# Designing a minibinder for a putative lumazine-binding protein

The target, a putative lumazine-binding protein from Actinomycetes, or possibly one domain of it: MQDSRLSHGSTADTIVTMSNHDTDDHPSSTRNGPVSEPEHGLGVAAGVDVPDAVLAPLVAYAAGHATGDPAHFHEAFLPTAHVEGLRDGRFVSWDLAAYCANFTGSPAADESSRRRRIEHVAVTGTVGTATMTLQHGPHTFTDVFLLVCDDGAWRIANKVYHRDRRGVTSAPSVTVT

The starting 70-residue binder: MDEAERLYREAKEILENPDEDSAEKMREVFKRASTPAQNSVKTRVKELIKEEGQDPEFRKIFEDMFGDVN

A model of the two together, with the target as the first chain:
């Protein structure tokens, strides 16, 4: 029975019954504690309320970073995707093959301390946008994604990014650049 | 192109005779190469590393030569 009484589009109702919302079908005792670590260091902000299918490419993206296995990026991105941003003040554009060439099949040494968080997702029909923050060592990255749904499968059409140095006023931690 | 071939040969030599100063110098030169040349070099070096049996030291040298990624 589909009751479209979504006056609010509350994320708590649909996602996981984790929210303590006032609904008659709320098994609040099923999972509440911070008992588990997020898979691949990936969290989801409270305001994100989209079907799991929309999040799937972002989950695969996080898995690619967590494992270092580029197969996950091939699952997450369209084959035509590009990864683009400024590196040392210069615009860089990598197609998917070039992006994947940076991954050797093993996790980064500091993977256990890395954290990623989906901050925002908006969907209109078959397209969407998403923002993720990534804490990779002393740096914070903001990734911005364009998403496309093709025959029910959501994929990343493009990623742009910005690197920021969180709270650091001294030289970067990387010495061999 | 001859730029891509030259850079690849230098990267291969660094993998075979690891030296942190050489990797750093390579990185500075590599940053200025065209995007197609960079992509070609990274891809070829990654294939070498796979052929050499996934030595963790080679993975670190790869990162030293080509930089971080997100």

The target site comprised strands bearing Arg87, Trp94, His136, Phe141, Asp143 and Lys159, helical residues including Tyr61 and Ala98 to Asn102, and a loop from Phe103 to Asp110. All structures and binding outcomes here were computationally predicted, and none was measured in an assay. The starting design had no reliably modelled placement on the target.

## The C-terminal tail

The first mutant, D68V, scored far above the start and became the running best. In the now settled complex, binder Val68 packed against target His136 and His139, and its backbone hydrogen-bonded to Arg87. A small nonpolar side chain probably suited these rings better than a carboxylate, which is costly to strip of water.

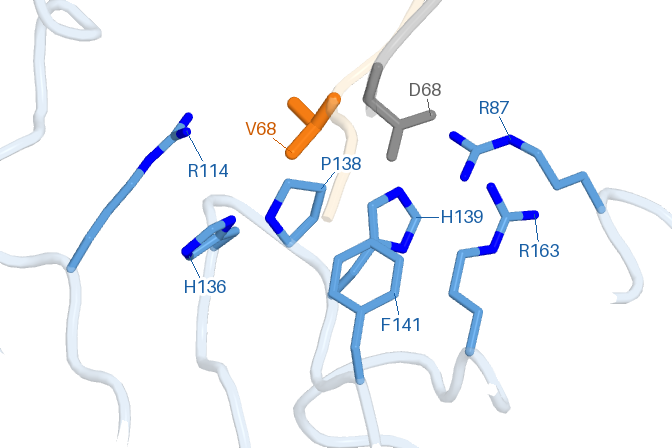
D68V near target Arg87, His136 and His139, with the old side chain gray, the new one orange and target residues blue. The close-ups each come from a single predicted structure, whose polar contacts are dashed; some don't hold up in repeat predictions, and the text doesn't count them.

With N70F, predicted affinity decreased sharply. The binder's terminal Asn70 had hydrogen-bonded through its backbone to target Tyr61, Tyr99 and Lys159, packed against Phe141 and Tyr161, and formed a hydrogen bond with Asp143. The mutant could not be placed reliably, perhaps because a phenyl ring was too bulky for this enclosed position.

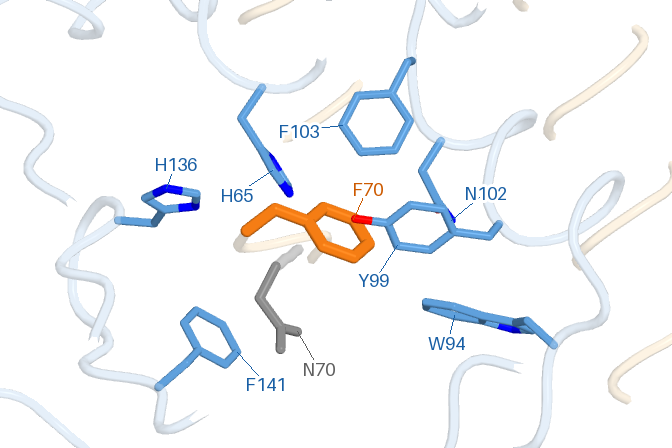
N70F laid onto the earlier pose, near target Trp94, Tyr99 and Phe141.

## Helices 3 and 4

E63Y made the modelled interface deteriorate greatly. Glu63, in binder helix 4, had formed a salt bridge with target Arg114, despite lying near the like-charged Asp110. Tyrosine packed against Ala108 instead. Binder Arg59 also lost its contacts with Thr104 and Pro107 and its hydrogen bond to Ser106, though some new packing appeared. The salt bridge was apparently worth more than the added nonpolar surface.

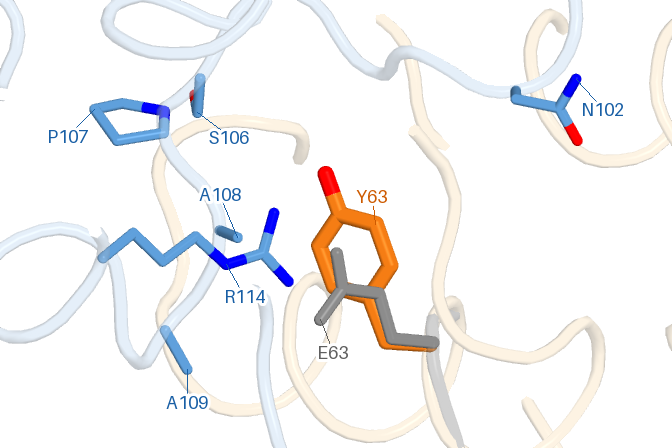
E63Y near target Ala108 and Arg114.

The double mutant F62M with E63I scored far below the running best. Binder Phe62 had rested on target Asn102 and Thr104. Replacing its rigid ring with a flexible chain, while also removing the charge at 63, left no dependable binding geometry. The effects of the two mutations could not be separated.

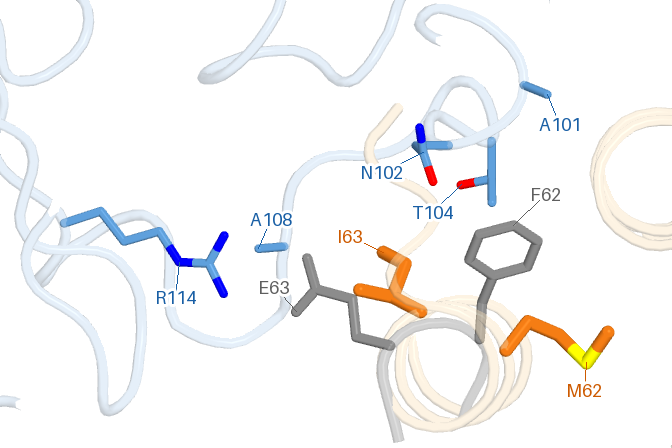
F62M and E63I laid onto the earlier pose, near target Asn102, Thr104 and Arg114.

K42A was expected to be a much weaker binder. Lys42, in binder helix 3, had hydrogen-bonded to target Asn102. Alanine has neither the reach nor a side-chain donor, and the complex became uncertain, suggesting that this bond helped to position the helix.

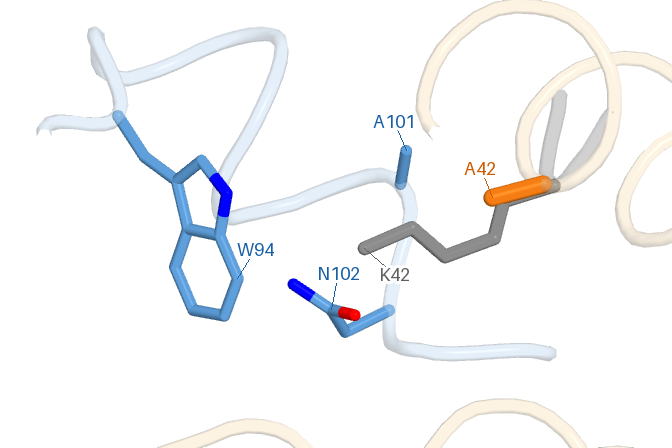
K42A laid onto the earlier pose, near target Trp94, Ala101 and Asn102.

For R59Y, predicted affinity was lower. Arg59, in binder helix 4, had packed against target Thr104, Pro107 and Ala108 and hydrogen-bonded to the Ser106 backbone, but lay close to positively charged Arg114. Tyrosine removed that like-charge pairing but packed only against Thr104 and Ser106. In the binder's tail, Val68 gained contact with Phe141 while Val69 left Trp94.

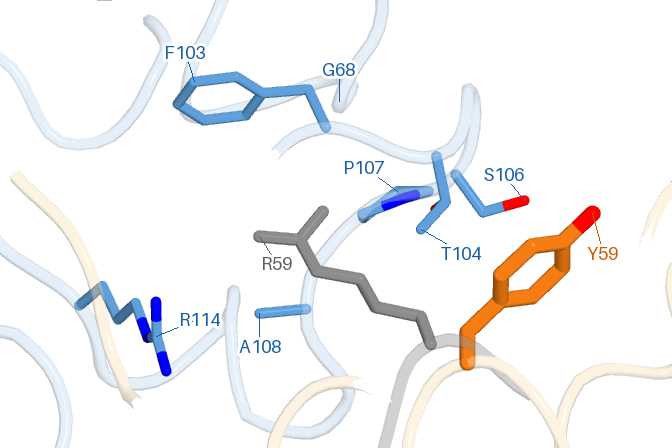
R59Y near target Thr104, Ser106 and Arg114.

With R59I, predicted affinity increased, and this mutant became the running best. Isoleucine also packed against target Thr104 and Ser106, and Val69 again left Trp94. This time, however, binder Lys42 and Lys46 gained contacts with Ala101, and Lys60 reached Ala109. Since tyrosine was also uncharged, relief of repulsion could not be the whole explanation. The more compact isoleucine may have let both helices settle closer.

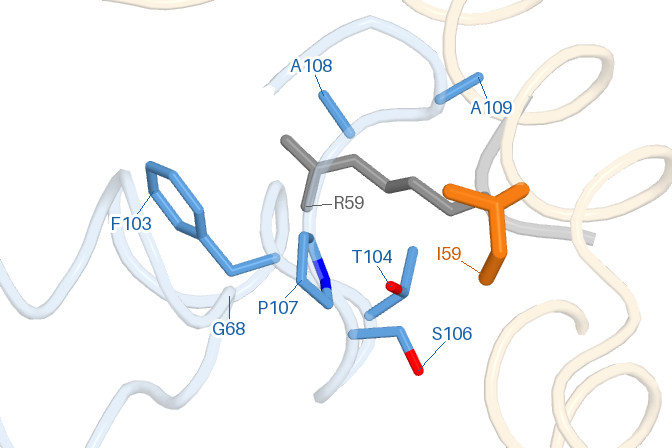
R59I near target Thr104, Ser106 and Ala109.

## The terminal residue and the contacts along the target loop

N70G left predicted affinity essentially unchanged and was not carried forward. Glycine gave up the hydrogen bond to target Asp143 and the packing against Phe141 and Tyr161. It kept the backbone bonds to Tyr99 and Lys159 and recovered the one to Tyr61, while binder Val69 returned to Trp94. The asparagine side chain thus appeared dispensable when the backbone could compensate.

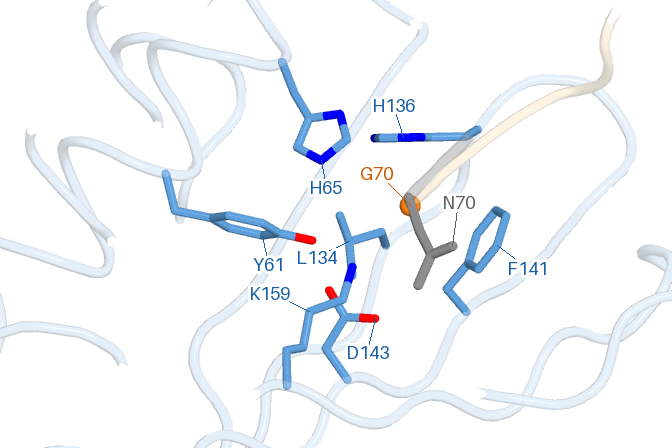
N70G near target Tyr61, Asp143 and Lys159.

When K46E was combined with E63A, the modelled interface deteriorated severely. Lys46, in binder helix 3, had hydrogen-bonded to the backbone of target Cys100, Ala101 and Phe103 and packed against Ala101, Phe103 and Thr104. Carbonyls at a helix end welcome a positive group, so glutamate was probably a poor match. Alanine at 63 also removed the partner of Arg114, and either mutation could have caused the loss of a defined complex.

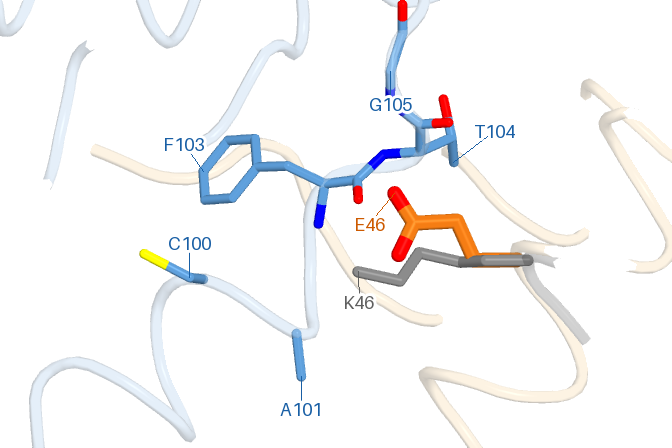
K46E laid onto the earlier pose, near target Cys100, Ala101 and Phe103.

F62I together with N70Q gave a far lower predicted affinity. The mutations removed the binder ring lying on target Asn102 and Thr104 and lengthened the amide that had met Asp143. No convincing placement remained, and neither mutation was tested alone.

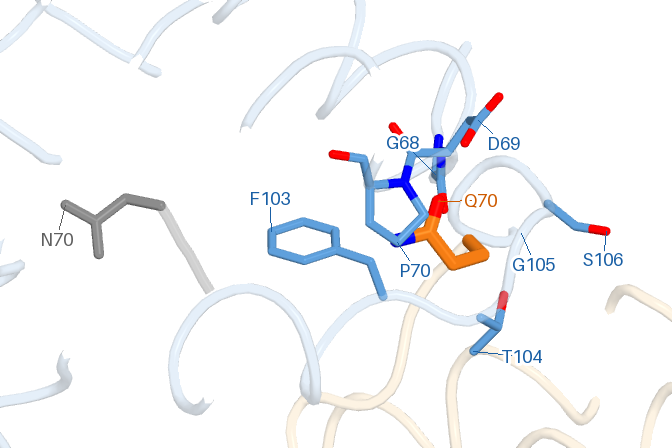
N70Q laid onto the earlier pose, with target Phe103, Thr104 and Ser106 among the residues drawn.

K60A scored well below the running best, by a large margin. Lys60, in binder helix 4, had only packed against target Ala109, yet the mutant had no reliable docking position. That modest contact did not explain so large an effect.

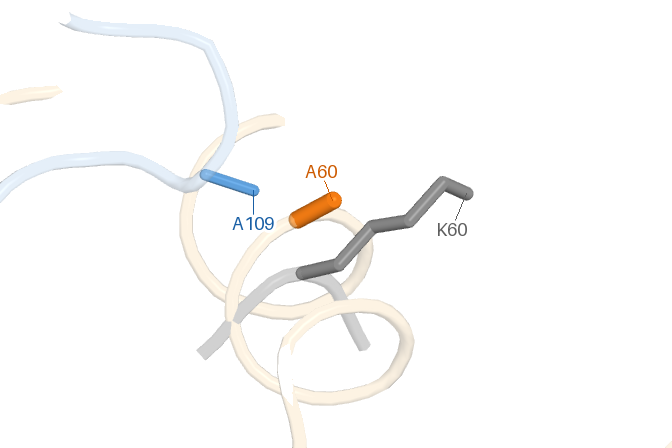
K60A laid onto the earlier pose, beside target Ala109.

Predicted affinity decreased steeply with N70A. Binder Ala70 retained the backbone bonds to target Tyr99 and Lys159 and packed against Leu134 and Phe141, and Val69 regained Trp94. However, the binder shifted, pulling Ile59 and Lys60 off the target loop. Glycine had tolerated losing the Asp143 bond, so that loss alone was an unlikely cause. Glycine and asparagine may adopt a backbone shape that alanine disfavors.

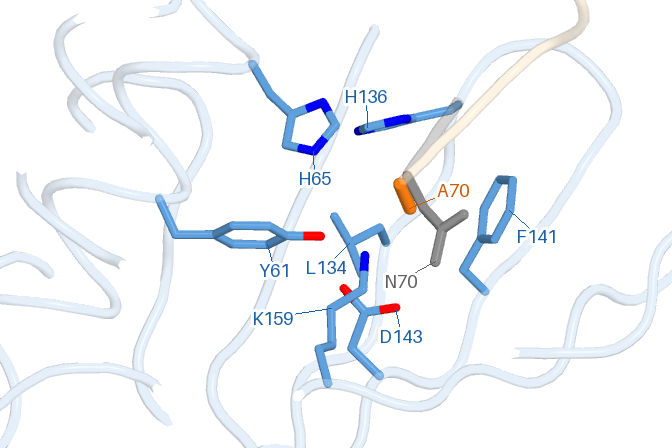
N70A near target Leu134, Phe141 and Asp143.

The K46F mutant was expected to be a far weaker binder. Phenylalanine touched only target Thr104, giving up all the lysine's backbone hydrogen bonds, and binder Lys60 lost Ala109. This single mutation supported the idea that the end of the target helix needed a donor.

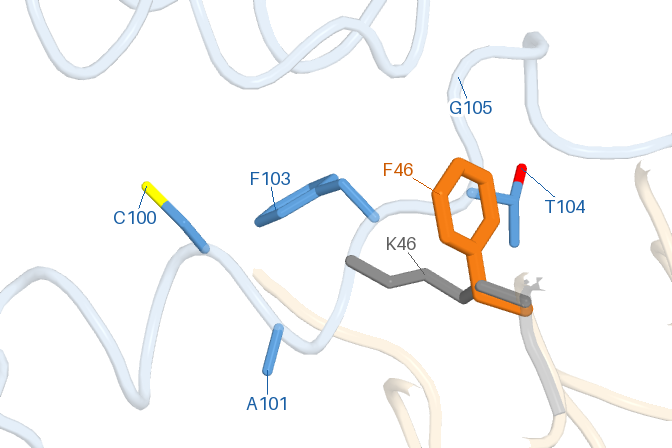
K46F near target Cys100, Ala101, Phe103 and Thr104.

## The binder loop and helices 2 and 3

With Q54M, the modelled interface deteriorated. Gln54, in the binder loop before helix 4, had hydrogen-bonded to target Ser106 and the Thr104 backbone. Methionine merely packed against Thr104 and Gly105, and binder Lys46 lost its bond to Ala101. Similar size evidently did not substitute for the amide's polarity.

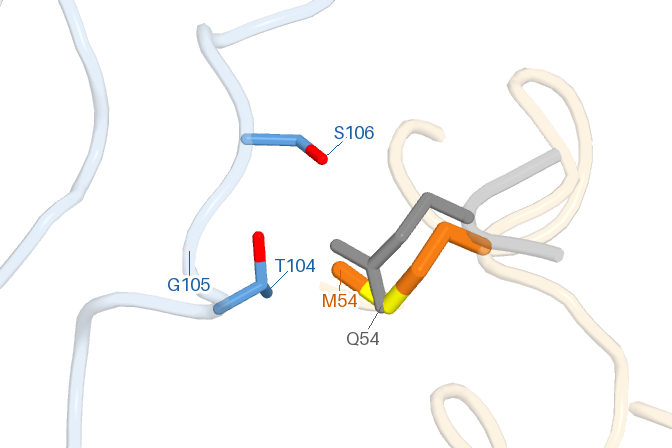
Q54M near target Thr104, Gly105 and Ser106.

For E20P with N39V, predicted affinity was higher, and both mutations were kept. Position 20, in binder helix 2, made no lasting target contact as either residue. In helix 3, Val39 packed against target Ala98, as asparagine had, and binder Val69 regained Trp94. Valine may have suited the alanine methyl better, or proline may have stiffened the start of its helix, but neither contribution was isolated.

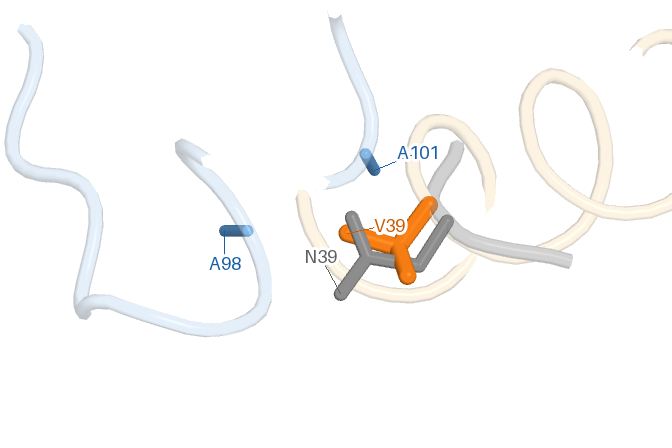
N39V near target Ala98 and Ala101.

## The assembled interface

The best design overall carried E20P, N39V, R59I and D68V. It scored far above the start and had a confidently predicted interface.

Its sequence: MDEAERLYREAKEILENPDPDSAEKMREVFKRASTPAQVSVKTRVKELIKEEGQDPEFIKIFEDMFGVVN

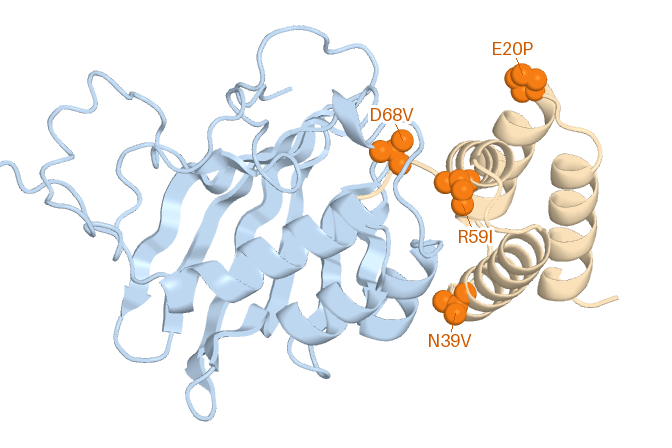
The final complex, with the target pale blue, the binder pale orange and side chains that differ from the start shown as orange spheres.

The predictions favored a binder that engaged both the target's strands and its helix and loop. In the tail, they favored a small hydrophobic residue at 68 against target His136, His139 and Phe141, and asparagine or glycine at 70, with the backbone bonded to Tyr99 and Lys159. Aspartate at 68 and phenylalanine or alanine at 70 were best avoided.

Along the target helix and loop, the models favored hydrogen-bond donors: binder Lys42 for Asn102, Lys46 for the backbone at the helix end, and Gln54 for Thr104 and Ser106. They also favored a negative charge at 63 facing Arg114, lysine at 60, and compact, nonpolar isoleucine at 59 over arginine or tyrosine. Binder Phe62 and Val39 supplied further packing, although they were varied only in double mutants, while Val69 and the salt bridge from binder Lys31 to target Asp88 were never tested by mutation. The main thing to avoid was trading a polar side-chain bond for nonpolar contact, which lowered predicted affinity at 46, 54 and 63.